# A nanobody against a DUF427 domain, side chain by side chain

The starting design was a 121-residue nanobody that laid its third binding loop, CDR3, along a strand of its target, a DUF427 domain-containing protein from Alphaproteobacteria. No binder here was made or tested; the structures and binding effects were all predicted.

Target sequence: MARATLNGVVLADSEAVEIVEGCLYFPGDRVAVERLEPCRIRTICPWRGVATYYDVRVDDHVEPAAAWSYEEPKRRARRLEGHVAFWKAIDVEP

Starting nanobody: QVQLVESGGGLVQPGGSLRLSCAASGRTFSDDQMNWVRQPPGKGLEWVSGISSSGRTKTYADSVEGRFTIIRDNDKKMVYLQMTSLKTEDTAVYYCAKGEYTPFGLLLDYEGQGTQVTVSS

Co-folded model of the target and the binder:
Amino acid sequence: MARATLNGVVLADSEAVEIVEGCLYFPGDRVAVERLEPCRIRTICPWRGVATYYDVRVDDHVEPAAAWSYEEPKRRARRLEGHVAFWKAIDVEP
Amino acid sequence: QVQLVESGGGLVQPGGSLRLSCAASGRTFSDDQMNWVRQPPGKGLEWVSGISSSGRTKTYADSVEGRFTIIRDNDKKMVYLQMTSLKTEDTAVYYCAKGEYTPFGLLLDYEGQGTQVTVSS
Repeated sequence: MARATLNGVVLADSEAVEIVEGCLYFPGDRVAVERLEPCRIRTICPWRGVATYYDVRVDDHVEPAAAWSYEEPKRRARRLEGHVAFWKAIDVEP
Repeated sequence: QVQLVESGGGLVQPGGSLRLSCAASGRTFSDDQMNWVRQPPGKGLEWVSGISSSGRTKTYADSVEGRFTIIRDNDKKMVYLQMTSLKTEDTAVYYCAKGEYTPFGLLLDYEGQGTQVTVSS
């Protein structure tokens, strides 16, 4: 059971995740999407495509741009479509 | 702290041309790698083109290469996108964005309202 938490609050948990370059990608239906607020940060990767970033909110605490997803990944990264990954202060346990 | 204002969008027929403008303010514009990105109706943001801080290196998405040209004028703090041979799939809101290369790829931060381009018969 992989899990992502911030300040003891579960943001995602799943028995199945995609692992790409050391990052765990949680299926979107296993993510507390109500705690994710889209922001205007993007990264462009030549083979993955464009990552959309989200601020992560737990109560009054906001971690800016602490989660990302590929809404329209390139062909080689289709398995990541709709999956969410976390970084920064988000605790990710495989 | 760059503020970016996009303009020059409009309604054009397929095969037509438009030139988009991006006016920037801030002390470090000439140091910034700059980009155009777009959001087609009902879709996510896609990268269109980028230009190095000096203007010497220009890059394009495959879908626009040969049709679009990115240009910058550092004295006027302007970035332009000259679009020709426009297609209906070019319909989108276009934004300009400051970029930064990172190990995860090109990080983009866009702040403006964007400018609507509509390509329709």

Residues are numbered sequentially along each chain, without an antibody numbering scheme.

The binder's Leu106 and Leu108 made backbone-to-backbone hydrogen bonds with the target's Ile44 and Arg42, respectively, and both leaned on Ile44. Between them, Leu107 rested against target Ile41 and Thr43, while binder Asp109 also touched Ile41. Further along, Tyr110 lay against target Arg40 and hydrogen-bonded to Arg42, and the binder's backbone at Glu111 and Gly112 bonded to Arg40. Binder Phe104 reached target Trp87, and the framework residues Leu45 and Trp47 met target Arg42 and Ile44, respectively.

Each mutant was made from the best design so far, the incumbent, and compared with it.

## CDR3 along the target strand

With Gly105Ile in place, the binder was predicted to bind less well. Gly105 had only grazed target Ile44, and the mutant could not be placed reliably on the target. Glycine allows backbone shapes that a branched residue resists, so the loop may have needed that freedom. Gly105 stayed.

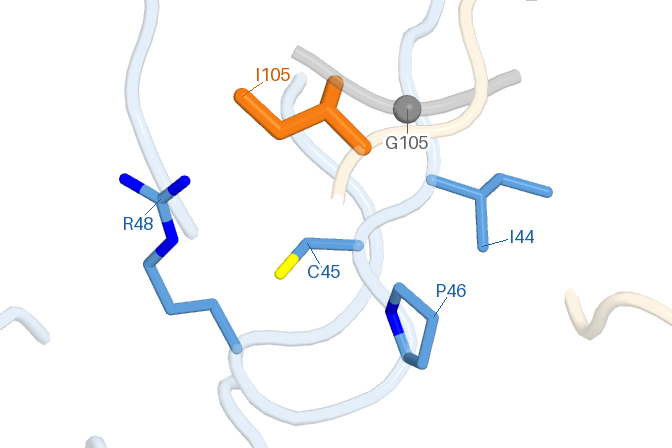
Gly105Ile is shown with the old residue in gray, the new side chain in orange and target Ile44, Cys45, Pro46 and Arg48 in blue. Only one of the repeated predictions is pictured each time, with dashes for its possible hydrogen bonds; the text counts only contacts that most of the models share.

As a result of Leu107Asp, predicted affinity decreased. The leucine had covered target Ile41 and Thr43, whereas the aspartate version found no dependable binding position. A short, charged side chain is costly to strip of water and was probably a poor partner for that largely nonpolar patch. The starting design remained the incumbent.

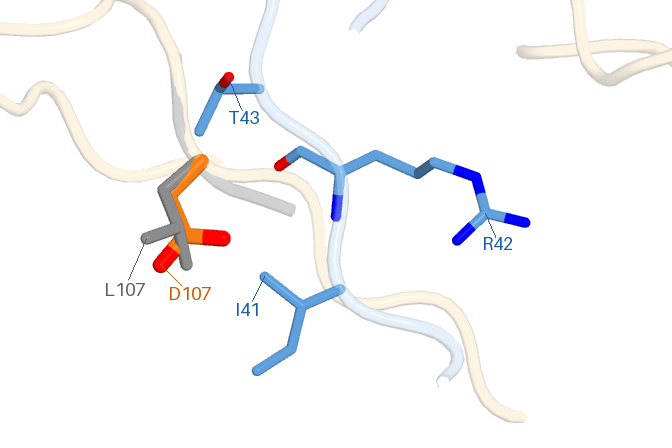
Leu107Asp is shown beside target Ile41, Arg42 and Thr43.

Modelled binding under Leu108Val was improved. Valine kept the backbone hydrogen bond to target Arg42 and the contact with Ile44, and it also packed against Arg42. Because valine branches close to the backbone, it favors an extended conformation, which may have suited pairing with a strand. This mutant became the incumbent.

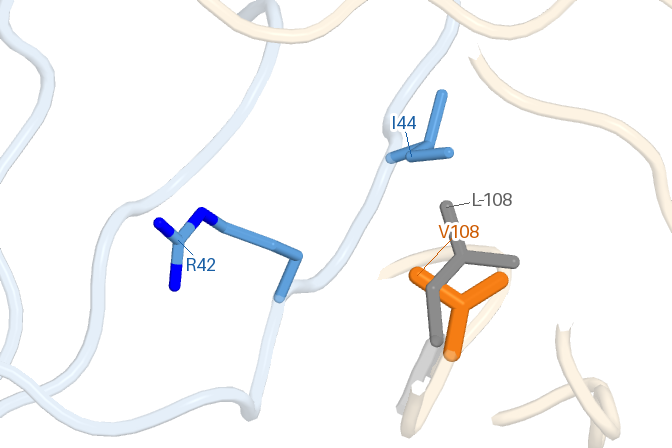
Leu108Val is shown with target Arg42 and Ile44.

With Leu106Glu, the binder was expected to bind far more weakly. In the incumbent, Leu106 held target Ile44 through a backbone hydrogen bond, but the mutant had no convincing placement. Glutamate could in principle make the same bond, so that contact alone did not explain the loss. A charge beside the nonpolar Ile44 may have been unfavorable, and leucine was retained.

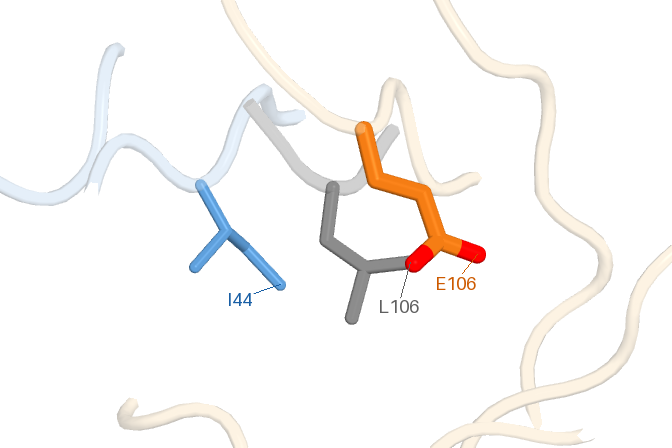
Leu106Glu is shown next to target Ile44.

Following Leu106Arg/Asp109Ile, computed affinity fell sharply. The original residues had supplied the backbone bond to target Ile44 and a contact with Ile41, and no trustworthy arrangement emerged for their replacements. Charge at binder position 106 was again a possible cause, although the two substitutions could not be separated. Neither was kept.

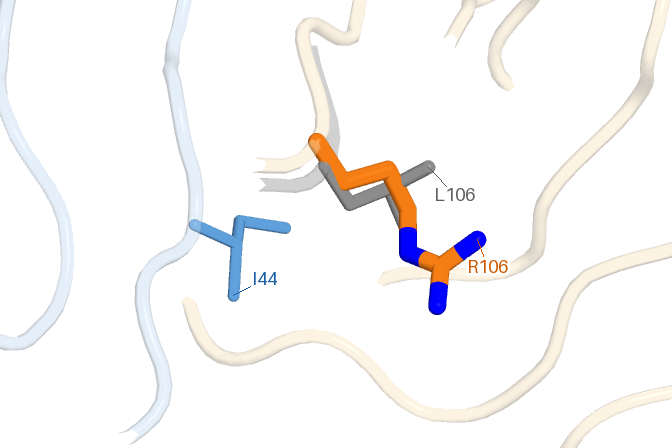
The Leu106Arg substitution is shown near target Ile44.

Predicted binding under Leu106Gln/Val108Gln was severely impaired. Both binder positions had paired with the target backbone, and Val108 had also nestled against target Arg42 and Ile44. With glutamines there, the binding geometry became uncertain. Flexible polar side chains appeared to serve this stretch poorly even without a charge, though either could have been responsible. The incumbent stood.

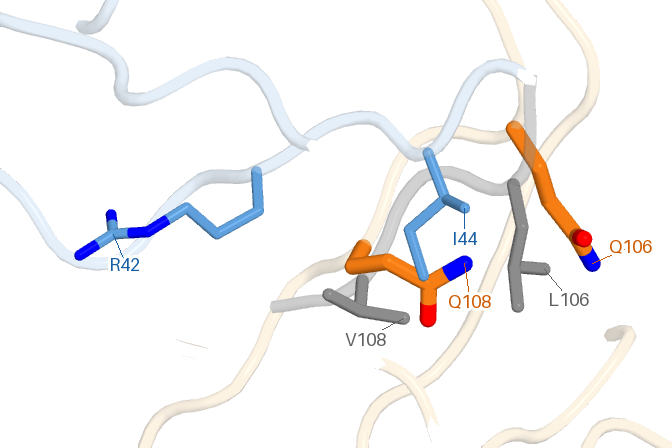
Leu106Gln/Val108Gln is shown alongside target Arg42 and Ile44.

## The end of CDR3 and target Arg40

Carrying Val108Gly/Tyr110Phe, the binder was predicted to bind much less well. Val108 had rested on target Arg42 and Ile44, and Tyr110 on target Arg40, but the mutant's contacts could not be assigned reliably. Glycine removed a side chain and loosened the backbone, while phenylalanine removed only a hydroxyl. The former seemed the likelier cause, but neither was tried alone, and both were dropped.

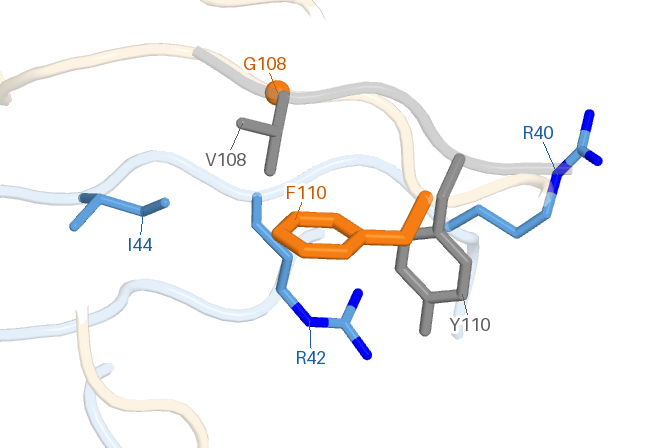
Val108Gly/Tyr110Phe is shown with target Arg40, Arg42 and Ile44.

After Asp109Ser, computed affinity held about level. Aspartate had packed against target Ile41, whereas the smaller serine only brushed Ile41 and Arg40. Meanwhile, binder Tyr110 gained a backbone-to-backbone hydrogen bond with target Arg40. The lost packing and the new bond may have offset each other, and the incumbent kept Asp109.

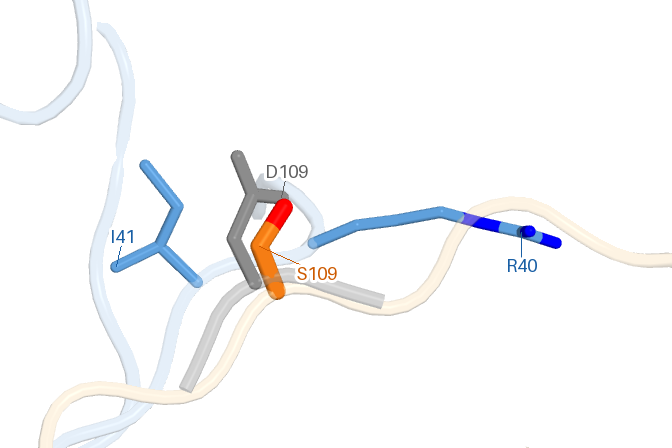
Asp109Ser is shown beside target Arg40 and Ile41.

## The middle of CDR3 and its strand contacts

Modelled binding under Phe104Asp/Leu106Arg was greatly weakened. In the incumbent, Phe104 made a backbone hydrogen bond to target Arg48, and Leu106 made one to target Ile44. The mutant settled into no reliable position. Exchanging two hydrophobic side chains for charged ones may have disturbed the loop that presented those bonds, and the pair was discarded.

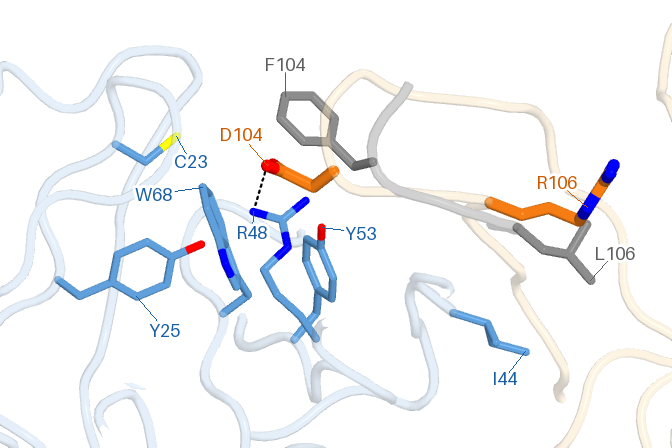
Phe104Asp/Leu106Arg is shown among target Cys23, Tyr25, Ile44, Arg48, Tyr53 and Trp68.

As a result of Val108Glu, predicted affinity dropped steeply. A glutamate near target Arg42 might look like a chance for a salt bridge, but no credible complex formed to support one. Valine's packing against Arg42 and Ile44 suggested that this spot rewarded compact nonpolar contact more than opposite charge. Val108 stayed.

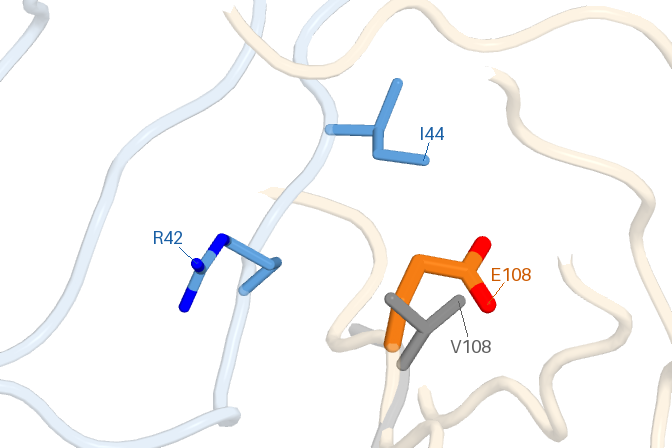
Val108Glu is shown against target Arg42 and Ile44.

With Thr102Ile in place, the binder was predicted to bind better. Threonine had made no consistent contact with the target, while isoleucine packed against target Thr43. The substitution kept the branched shape but exchanged a hydroxyl for a longer hydrocarbon arm, plausibly extending the nonpolar surface already covered by binder Leu107. The new incumbent carried Ile102 and Val108.

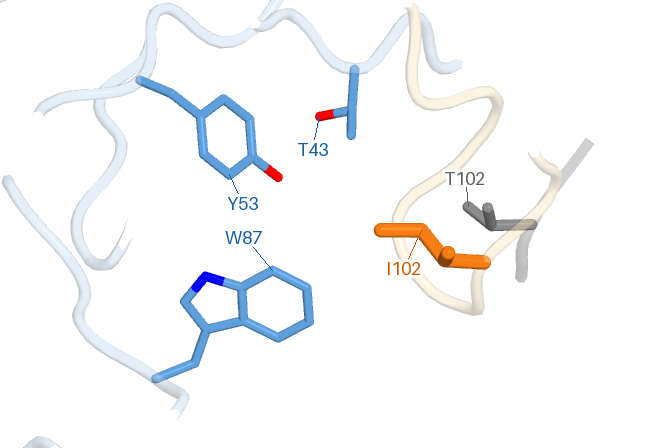
Thr102Ile is shown with target Thr43, Tyr53 and Trp87.

Computed binding under Leu106Tyr/Leu107Gln was heavily impaired. Leu106 had bonded to the backbone of target Ile44, and Leu107 had covered target Ile41 and Thr43. The mutant's placement was unresolved. A bulky ring at 106, a polar amide at 107 or both could have spoiled the fit, and the leucines were retained.

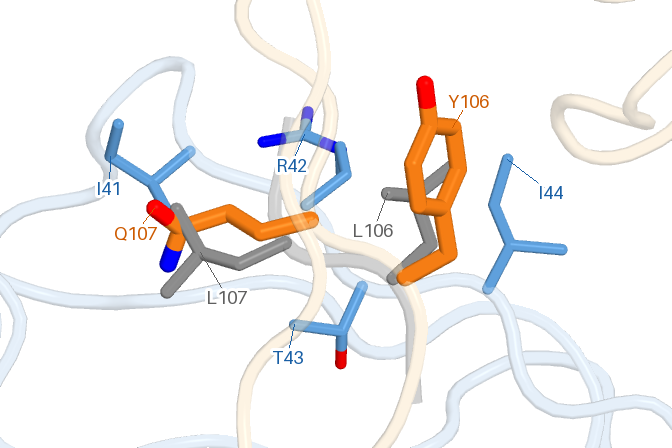
Leu106Tyr/Leu107Gln is shown along target Ile41, Arg42, Thr43 and Ile44.

With Gln33Ser/Val108Leu, the binder was expected to bind more weakly. Binder position 33 had no lasting target contact with either side chain. Leucine at 108 preserved the backbone bond to target Arg42 and the contact with Ile44, but lost valine's packing on Arg42. This mirrored the earlier gain from valine, although an indirect effect of Ser33 remained possible. The incumbent was unchanged.

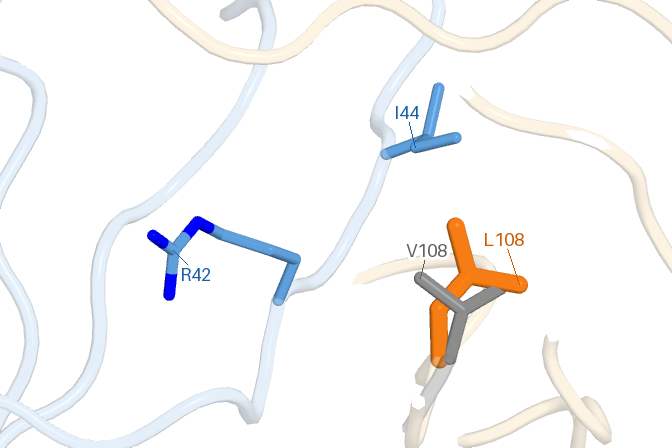
The Val108Leu substitution is shown beside target Arg42 and Ile44.

## The patch around target Trp68

Following Phe104Leu/Asp109Ser, predicted affinity rose greatly. In the incumbent, Phe104 lay against target Cys23, Trp68 and Trp87, whereas the smaller leucine rested on Trp68 alone. Ser109 again gave up packing on target Ile41 for a glancing contact with it and Arg40. Binder Tyr110 gained both a backbone-to-backbone bond with target Arg40 and a hydrogen bond to Arg42.

Asp109Ser alone had been about neutral, which hinted at a better fit for leucine or cooperation between the two. However, that comparison predated Ile102, and Phe104Leu was never tried alone. Both substitutions passed into the new incumbent.

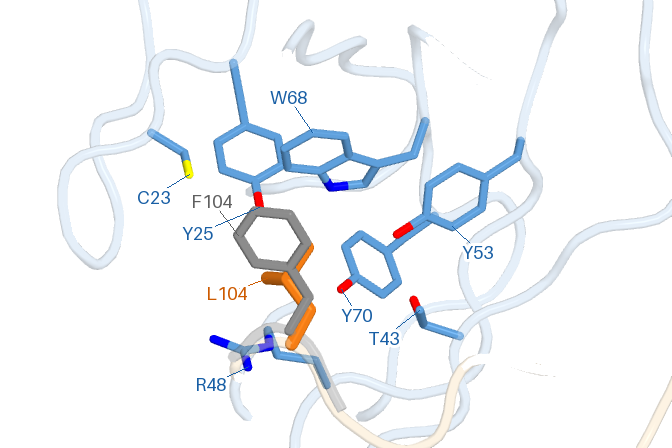
The Phe104Leu substitution is shown among target Cys23, Tyr25, Thr43, Arg48, Tyr53, Trp68 and Tyr70.

Modelled binding under Leu104Tyr was strongly impaired. Leucine's packing on target Trp68 disappeared, and tyrosine merely skimmed target Glu21, Cys23, Cys45 and Arg48. The rigid ring with its polar tip was probably unable to sit where leucine had. Leu104 stayed.

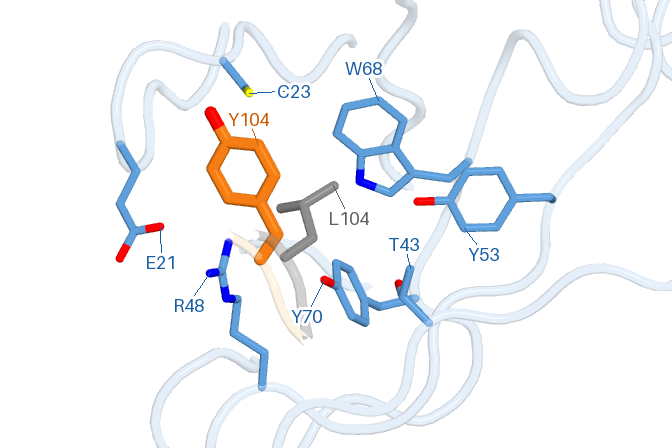
Leu104Tyr is shown with target residues including Glu21, Cys23, Arg48 and Trp68.

With Leu104Asp in place, the binder was predicted to bind far less well. Instead of resting on target Trp68, the new side chain put a negative charge near target Glu21, and binder Ile102 lost its contact with target Thr43. Charge repulsion and lost hydrophobic packing probably both contributed, and the substitution was rejected.

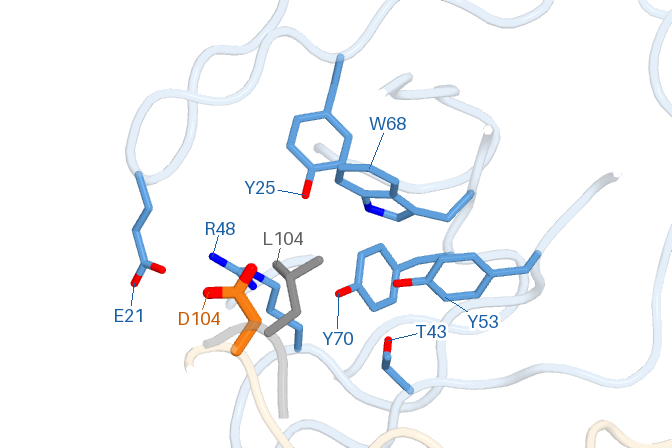
Leu104Asp is shown with target residues including Glu21, Tyr25, Thr43 and Trp68.

## The whole interface

The best design overall was Thr102Ile/Phe104Leu/Leu108Val/Asp109Ser. It was predicted to bind far better than the starting nanobody, and its interface was modelled with confidence.

Final nanobody: QVQLVESGGGLVQPGGSLRLSCAASGRTFSDDQMNWVRQPPGKGLEWVSGISSSGRTKTYADSVEGRFTIIRDNDKKMVYLQMTSLKTEDTAVYYCAKGEYIPLGLLVSYEGQGTQVTVSS

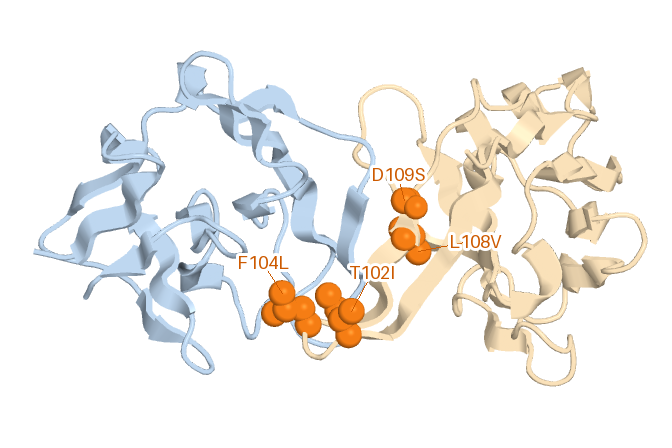
The final complex is shown with the target in pale blue, the binder in pale orange and the side chains that differ from the start as orange spheres.

The predictions favored a binder that paired its backbone with the target from Arg40 to Ile44. Binder Leu106, Val108 and Tyr110 made that pairing, supported by backbone bonds from Glu111 and Gly112 to target Arg40 and by framework Trp47 against target Ile44.

Around those bonds, the preferred side chains were mostly aliphatic: isoleucine at 102 against target Thr43, leucine at 104 against Trp68, leucine at 106 beside Ile44, leucine at 107 over Ile41 and Thr43, and valine at 108 against Arg42 and Ile44. The best design also kept glycine at 105 and tyrosine at 110, with a small serine at 109 that was part of a gain only alongside Leu104.

The predictions disfavored negative charge at binder positions 104, 106, 107 and 108, tyrosine at 104 and isoleucine at 105. Paired substitutions that put arginine, glutamine or glycine into positions 106 to 108 also fared poorly. Despite the target's arginines, the modelled preference at this site was for backbone hydrogen bonds flanked by modestly sized nonpolar side chains.